Mutations in a nanobody designed against a head-tail adaptor protein

The target is a head-tail adaptor protein from Pseudomonadota, or possibly one domain of it. The site is a surface of strands and adjoining loops, with both charged and nonpolar side chains. All structures and outcomes here are computed, so stronger and weaker refer to predictions, not measured affinities.

Target sequence: MDYPEAGELDKRVRFRRVEHLPVAGGGLEASFPSEFDRWAKIVPVGTASYLAGMQTDRKITHRILVRYLEGVENDFEIVHRATVYRVERSAPLKGGRDFTVFEVEQLTNGS

Starting nanobody, the initial lead: EVQLQASGGGFVQPGGSLRLSCAASGANVSRWVAGWFRQAPGKEREFVSAISPGIRIRHYYADSVKGRFTISRDNSKNTVYLQMNSLRAEDTATYYCAWYKVLSSTRTEQYWGQGTQVTVSS

Backbone model:
Amino acid sequence: MDYPEAGELDKRVRFRRVEHLPVAGGGLEASFPSEFDRWAKIVPVGTASYLAGMQTDRKITHRILVRYLEGVENDFEIVHRATVYRVERSAPLKGGRDFTVFEVEQLTNGS
Amino acid sequence: EVQLQASGGGFVQPGGSLRLSCAASGANVSRWVAGWFRQAPGKEREFVSAISPGIRIRHYYADSVKGRFTISRDNSKNTVYLQMNSLRAEDTATYYCAWYKVLSSTRTEQYWGQGTQVTVSS
């Protein structure tokens, strides 16, 4: 993945840490104890990468790029408009300290 | 297909200890939430403890068991554990494990184990 040009981080996204608590009826209740916004680039993965992820039940659908950011682990979601992405992995772009890349799964709303 | 195997129940005197286990097969549960519930005869099922997945693991306990019970997980074995110390008569119940596949902030799939009996009597 190449370094982005100025202005390519053009999507406003919300990072939120997710906690899931079982409730008395046996379901889960979600809460978001930490939230913040960043400018991002959102890129779909290629077909080969998507199919490989399906075989391992690790369904990476997109890569999301932001300015260098630490502390976002796989207990985070990234929200853009109505779309929610679950963070699977993060790494510095090309091992540097300029940008961070998140490999994410777009969550489905139903069926 | 997800299958759960719970074990470790039994009879124990007050003040004793038991360790419950619940292993999942048919899926990788490393990204799932796990929990324990219990139900005594004539009472509603109640929450006991839960443990989150991921790098920042969270442990949750009902007030009635804090300081006495410890929940843990071993992702390499797809297993959640409940260490129960300082057991009391009121801990007597059928204990149920649950594993939760989180699909979204508002949607989960729940998988429940068979109950295991814990009896604390003098």
């Amino acid at each position: 993945m190449d370094y982005p040009e100025a202005g390519e981080l053009d999507k406003r996204v919300r990072f939120r840490r997710v906690e899931h608590l079982p409730v008395a009826g046996g379901g889960l209740e979600a809460s978001f104890p930490s939230e913040f916004d960043r400018w991002a680039k959102i890129v779909p993965v290629g077909t080969a990468s998507y199919l490989a992820g399906m075989q391992t039940d690790r369904k990476i659908t997109h890569r999301i790029l932001v300015r260098y950011l630490e502390g976002v682990e796989n207990d985070f979601e990234i929200v853009h408009r109505a779309t929610v992405y679950r963070v699977e992995r993060s790494a510095p772009l090309k091992g540097g300290r300029d940008f961070t890349v998140f490999e994410v799964e777009q969550l489905t709303n139903g069926s | 297909e997800v299958q759960l195997q719970a074990s470790g129940g039994g009879f124990v005197q007050p003040g004793g200890s038991l360790r419950l286990s619940c292993a999942a097969s048919g899926a990788n549960v490393s990204r799932w939430v796990a929990g324990w519930f219990r139900q005594a005869p004539g009472k509603e099922r109640e929450f006991v403890s839960a443990i989150s997945p991921g790098i920042r693991i969270r442990h949750y306990y009902a007030d009635s068991v804090k300081g006495r019970f410890t929940i843990s997980r071993d992702n390499s074995k797809n297993t959640v554990y409940l260490q129960m110390n300082s057991l009391r008569a009121e801990d007597t119940a059928t204990y149920y494990c649950a594993w939760y596949k989180v699909l979204s902030s508002t949607r989960t799939e729940q998988y429940w184990g068979q109950g295991t009996q814990v009896t604390v009597s003098s």

Numbering is sequential along each chain, not by an antibody scheme, and CDR1 to CDR3 are the nanobody's binding loops. Residues belong to the nanobody unless identified as the target's. Each round mutates the current lead and is compared with it.

Round 1 changes serine 30 to arginine in CDR1, and predicted binding is about the same. The serine has no steady contact. The arginine forms a salt bridge with target Glu88 but lies near the positive target Arg58, which may offset the gain. The lead stands.

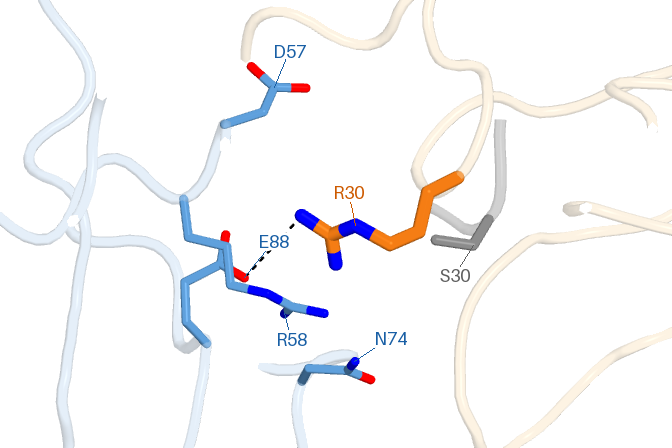
Serine 30 to arginine near target Asp57, Arg58 and Glu88, with the old side chain gray, the new one orange and target residues blue. Each close-up shows one of several predicted models, with close polar atoms joined by dashes; the text follows the consensus of the predictions, so the two can differ.

Round 2 combines arginine 56 to asparagine in CDR2 with tyrosine 100 to tryptophan, serine 105 to tryptophan and glutamine 110 to histidine in CDR3. Predicted binding is weaker, and the set is dropped. Asparagine cannot keep Arg56's salt bridge to target Asp75, but the variant has no reliable pose and the cause is unresolved.

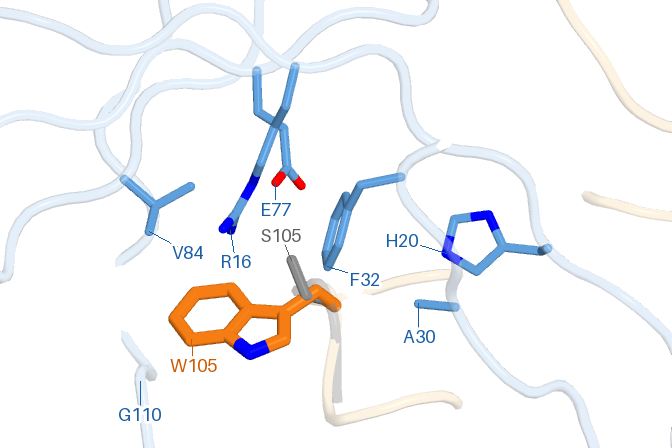
Serine 105 to tryptophan near target Arg16, Phe32 and Glu77.

Round 3 makes arginine 31 to histidine and valine 33 to methionine in CDR1, with valine 102 to threonine and glutamine 110 to threonine in CDR3. The variant is predicted to bind more weakly and is discarded. Met33 reaches more of the target, but His31 has only a hydrogen bond to target Glu88 in place of a salt bridge. The threonines largely lose hold of target His20, Arg86 and Gly26.

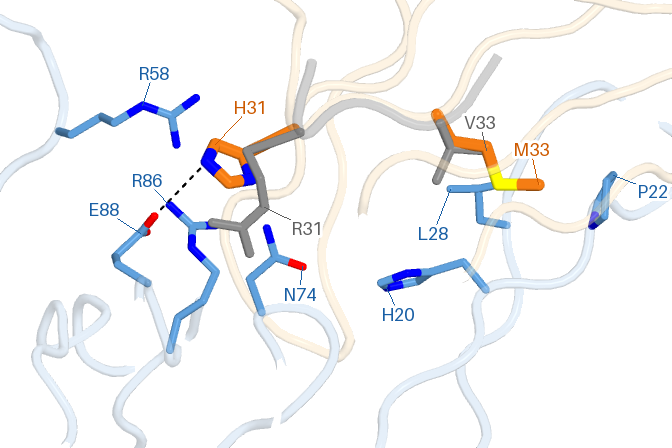
Arginine 31 to histidine and valine 33 to methionine near target Pro22, Leu28 and Glu88.

In round 4, valine 33 to glycine alone makes predicted binding weaker, so valine stays. Glycine has no side chain to rest against target Leu28 and may also loosen the backbone, although the variant's placement is uncertain.

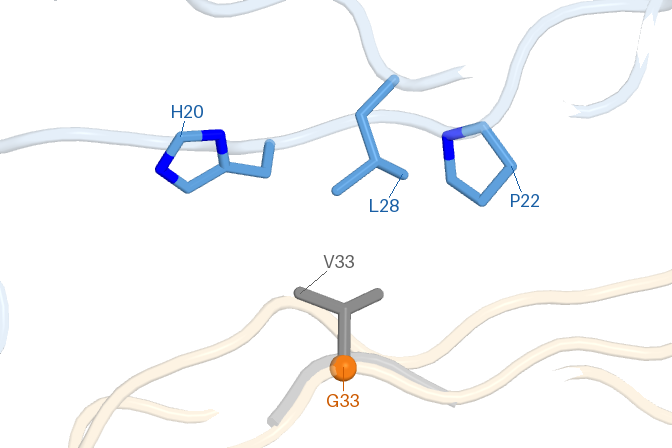
Valine 33 to glycine, overlaid on the earlier pose, near target His20, Pro22 and Leu28.

Round 5 tries threonine 108 to isoleucine in CDR3, with predicted binding essentially unchanged. Both residues touch target Leu28, while Gln110 loses its hydrogen bond to the target Gly26 backbone. Threonine is retained.

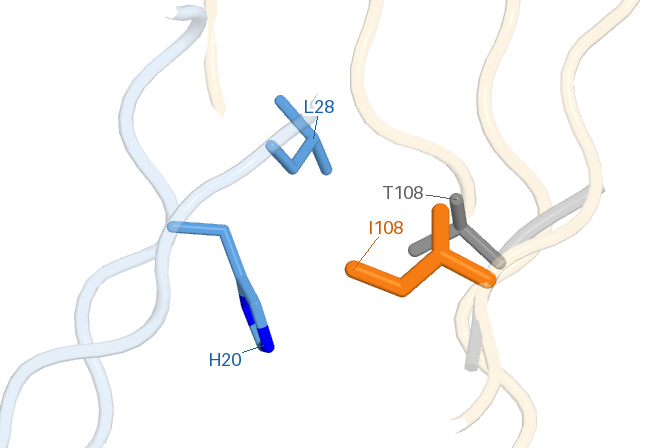
Threonine 108 to isoleucine near target His20 and Leu28.

Round 6 pairs tyrosine 100 to alanine with serine 105 to glutamine. Predicted binding is much weaker, and neither is kept. In the lead, Tyr100 covers target Gly26, Gly27 and Leu28, while Ser105 hydrogen-bonds to target Arg16. Losing the ring is a plausible cause, but the pair yields no dependable pose.

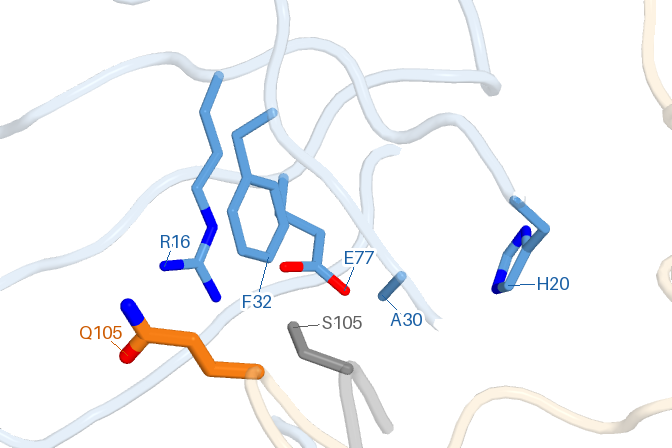
Serine 105 to glutamine near target Arg16, Phe32 and Glu77.

Round 7 introduces glycine 54 to alanine in CDR2, with tyrosine 100 to leucine, serine 104 to histidine and glutamine 110 to lysine in CDR3. This design is predicted to bind more weakly and is set aside. Gly54 and Ser104 have little contact to lose, whereas Tyr100 and Gln110 both hydrogen-bond to target Gly26. The new contacts cannot be modelled with confidence.

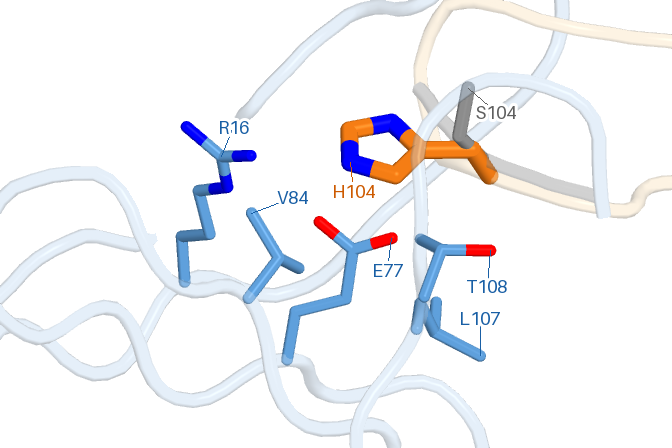
Serine 104 to histidine near target Leu107 and Thr108.

Round 8 changes glycine 54 to histidine, and predicted binding is stronger. Glycine only grazes target Asn74, whereas histidine lies against both Asn74 and Asp75 of that target loop. Its polar ring seems to fill unused space, outweighing Ile55's lost contact with target Glu73. This becomes the current lead.

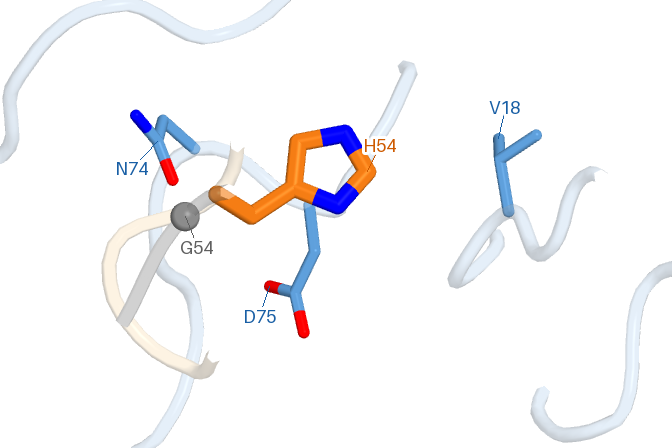
Glycine 54 to histidine near target Asn74 and Asp75.

With serine 105 to aspartate in round 9, predicted binding holds level. A salt bridge to target Arg16 replaces contact with target Phe32. Elsewhere, the framework residues Phe37 and Tyr60 lose links to target Pro22 and Glu19 respectively, perhaps cancelling the benefit. Serine stays.

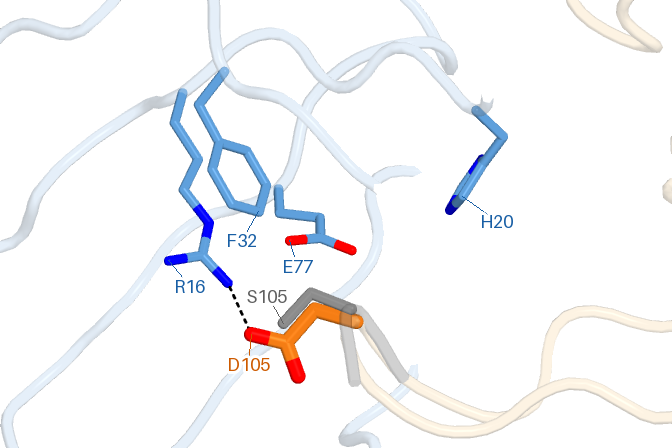
Serine 105 to aspartate near target Arg16 and Phe32.

Round 10 joins serine 30 to arginine with serine 104 to threonine. The pair is predicted to bind more tightly and forms the new lead. Arg30 again pairs with target Glu88 and now also hydrogen-bonds to the target Asp57 backbone. Thr104, like the serine, scarcely meets the target. The contacts point to Arg30, but it made no difference alone in round 1, so the credit remains shared.

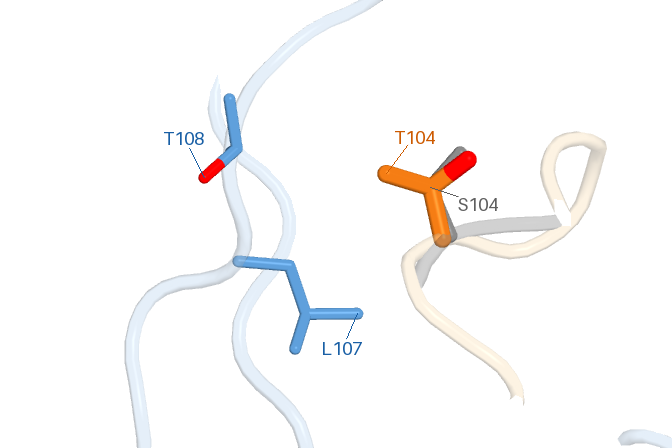
Serine 104 to threonine near target Leu107 and Thr108.

Round 11 tests asparagine 28 to threonine in CDR1 with serine 105 to aspartate, leaving predicted binding much as it was. Thr28 still touches target Asp57 but loses the hydrogen bond, and Asp105 trades serine's hydrogen bond to target Arg16 for a salt bridge. The lead is unchanged.

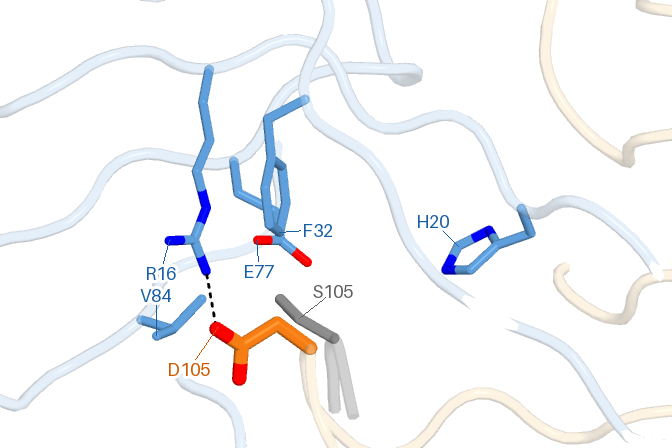
Serine 105 to aspartate near target Arg16, Phe32 and Val84.

In round 12, tyrosine 100 to isoleucine gives weaker predicted binding. Isoleucine keeps contact with target Leu28 but neither covers the two neighboring glycines nor hydrogen-bonds to their backbone. A flat ring probably suits this exposed backbone better than a short, branched chain. Tyrosine remains.

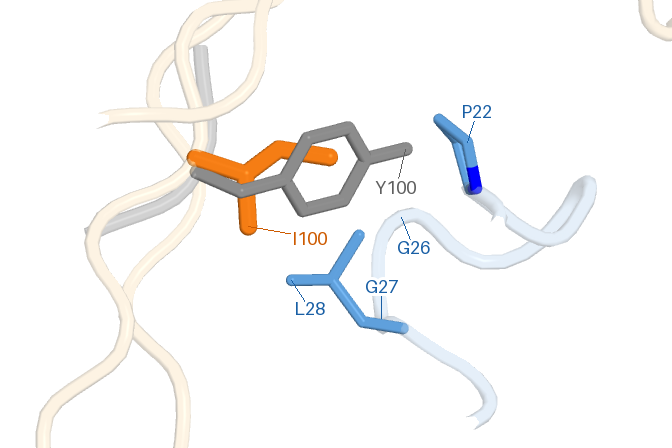
Tyrosine 100 to isoleucine near target Gly26, Gly27 and Leu28.

Round 13 combines valine 33 to tyrosine, histidine 54 to glycine, threonine 104 to tyrosine and, also in CDR3, arginine 107 to tyrosine. Predicted binding is far weaker, and all are rejected. Tyr33 gains hydrogen bonds to target His20, and Tyr104 meets target Thr108. However, Gly54 undoes round 8, Tyr107 loses target Ser111, and CDR1 loses contacts with target Asp57.

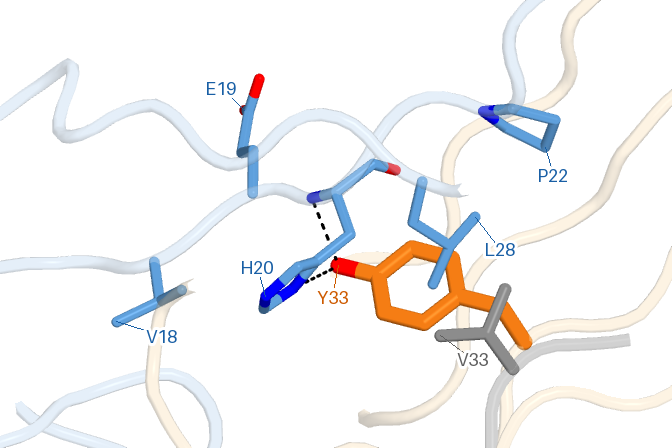
Valine 33 to tyrosine near target His20, Pro22 and Leu28.

Round 14 makes arginine 30 to leucine, arginine 31 to glycine, serine 105 to threonine and glutamine 110 to arginine. The result is predicted to bind more weakly and is not carried forward. Thr105 adds a hydrogen bond to target Glu77, and Arg110 makes one to target Gly26. These apparently cannot make up for losing both CDR1 salt bridges to target Glu88.

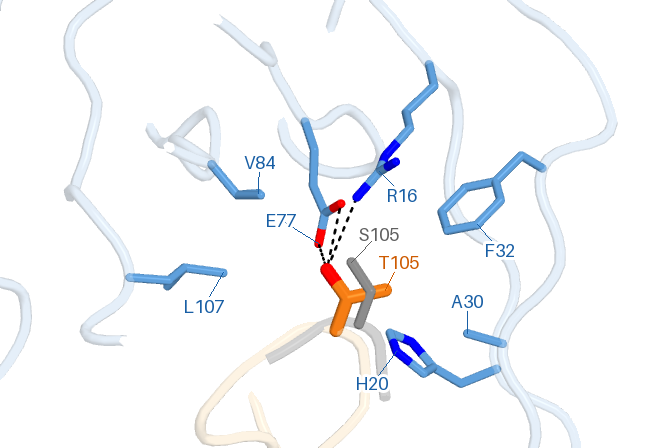
Serine 105 to threonine near target Arg16, Phe32 and Glu77.

Round 15 brings together asparagine 28 to threonine, isoleucine 55 to threonine in CDR2, leucine 103 to isoleucine in CDR3 and serine 105 to aspartate. Predicted binding is stronger, and all four enter the lead. Thr55 adds a hydrogen bond to target Asn74, Asp105 pairs with target Arg16, and position 103 stays peripheral. Arg56 gains a salt bridge to target Glu73, while Tyr100 loses its hydrogen bond to target Gly26. The mutations at 28 and 105 were neutral together in round 11, so Thr55 is a plausible contributor, though it is not isolated.

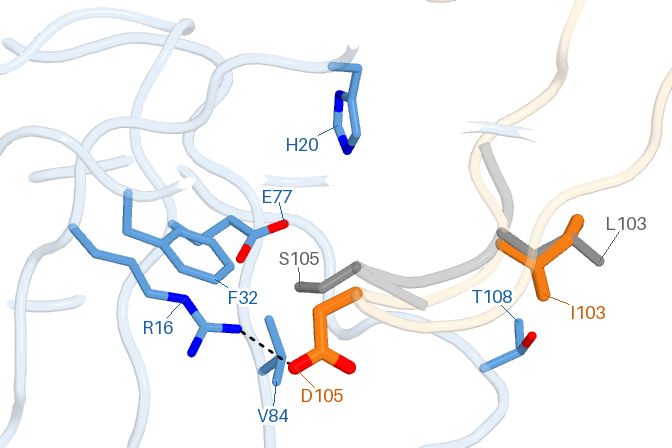
Serine 105 to aspartate and leucine 103 to isoleucine near target Arg16, Val84 and Thr108.

Round 16 applies arginine 30 to isoleucine, alanine 50 to tryptophan in CDR2, threonine 55 to valine and tyrosine 100 to leucine. Predicted binding is much weaker, so the lead stands. Ile30 loses the salt bridge to target Glu88, and Val55 lacks the hydroxyl for target Asn74. Val33, Phe37 and positions 50 and 100 all lose target Pro22, suggesting a disrupted nonpolar cluster.

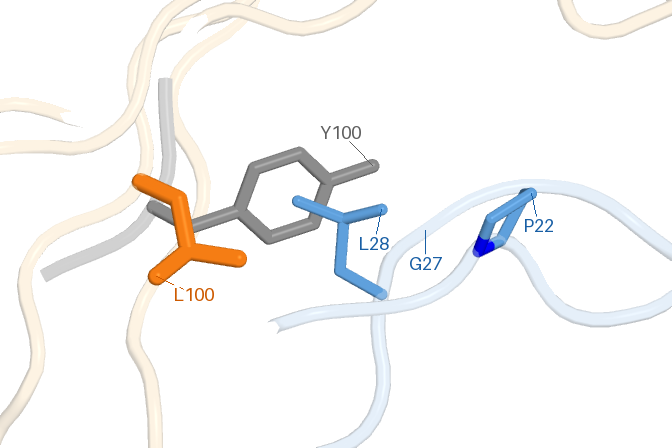
Tyrosine 100 to leucine near target Pro22, Gly27 and Leu28.

Round 17 changes arginine 31 to threonine, valine 33 to serine, arginine 56 to lysine and threonine 104 to isoleucine. The variant is predicted to bind far more weakly and is dropped. Thr31 removes a charge facing target Glu88, Ser33 offers less nonpolar surface, and lysine may not reproduce Arg56's links to target Glu73 and Asp75. Without a trustworthy pose, these remain possibilities.

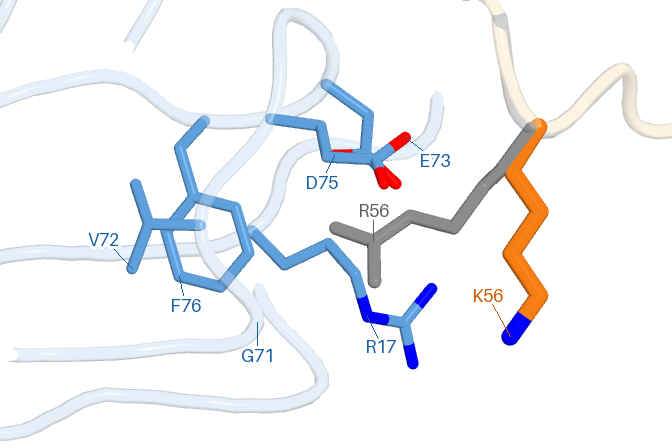
Arginine 56 to lysine, overlaid on the earlier pose, near target Gly71, Glu73 and Asp75.

Round 18 combines arginine 30 to lysine, tyrosine 100 to alanine, threonine 104 to serine and aspartate 105 to arginine. Predicted binding is far weaker, and none is kept. Lys30 retains the charge but not the salt bridge to target Glu88, and Ala100 has no steady contact. Arg105 puts a positive charge beside target Arg16, probably turning attraction into repulsion.

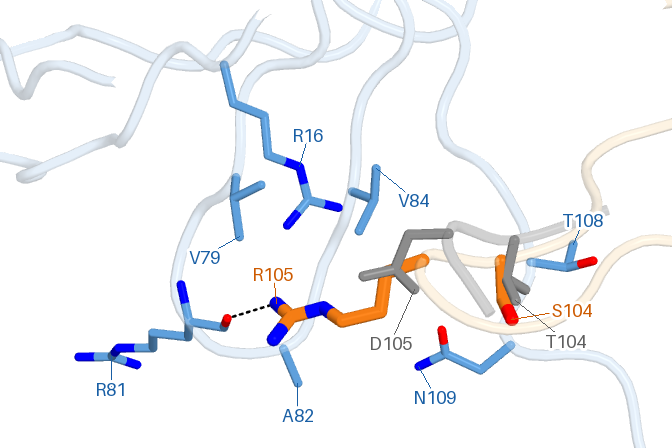
Aspartate 105 to arginine and threonine 104 to serine near target Arg16, Arg81 and Asn109.

Round 19 changes tyrosine 100 to valine, and predicted binding is weaker. Valine touches target Leu28 but misses target Pro22 and Gly27, and Val33 also loses its contacts. This lead's tyrosine already lacks the hydrogen bond to target Gly26, so the ring's coverage itself seems to matter. Tyrosine is retained.

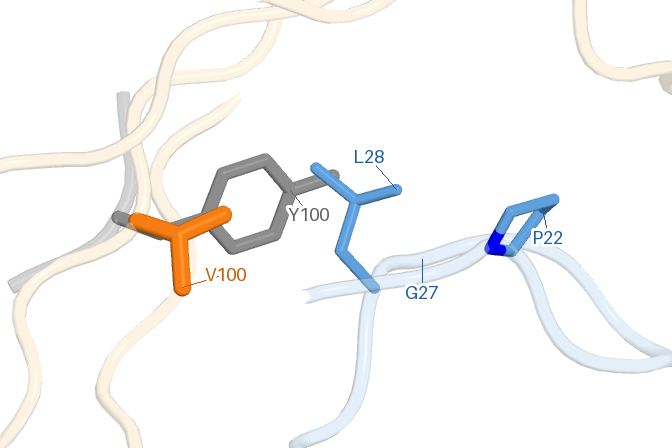
Tyrosine 100 to valine near target Pro22, Gly27 and Leu28.

The best design is the round 15 lead, which is predicted to bind much more tightly than the start and has a confidently modelled interface. It carries Thr28, Arg30, His54, Thr55, Ile103, Thr104 and Asp105.

Final sequence: EVQLQASGGGFVQPGGSLRLSCAASGATVRRWVAGWFRQAPGKEREFVSAISPHTRIRHYYADSVKGRFTISRDNSKNTVYLQMNSLRAEDTATYYCAWYKVITDTRTEQYWGQGTQVTVSS

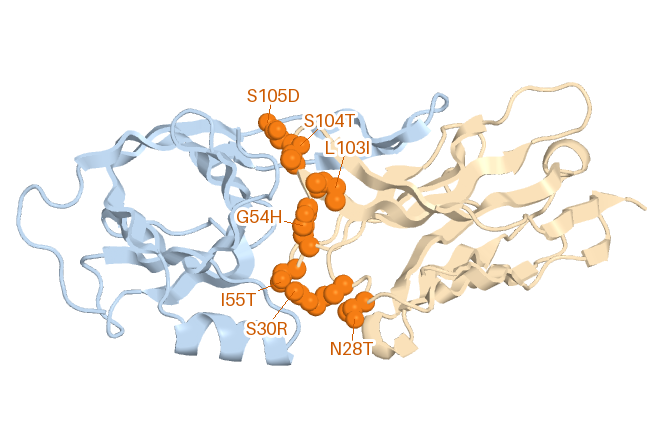
The final complex, with the target pale blue, the nanobody pale orange and side chains that differ from the start as orange spheres.

The predictions favor nonpolar packing around target Leu21, Pro22 and Leu28, supplied by Val33, Phe37, Phe47, Ala50 and Tyr100. Single mutations support tyrosine over isoleucine or valine at 100, valine over glycine at 33, and histidine over glycine at 54, beside target Asn74 and Asp75.

Around this core, the models favor complementary polar groups, on less direct evidence. Arg30 and Arg31 face target Glu88, Arg56 and Arg58 meet target Glu73, Asp75 and Glu19, and Thr55 hydrogen-bonds to target Asn74. Position 105 accepts serine or aspartate beside target Arg16, and 108 accepts threonine or isoleucine. The clearest things to avoid are a smaller aliphatic side chain at 100 and glycine at 33. Combined mutations also caution against removing the arginines at 30, 31 and 56, adding bulk at 50, or placing a positive charge at 105.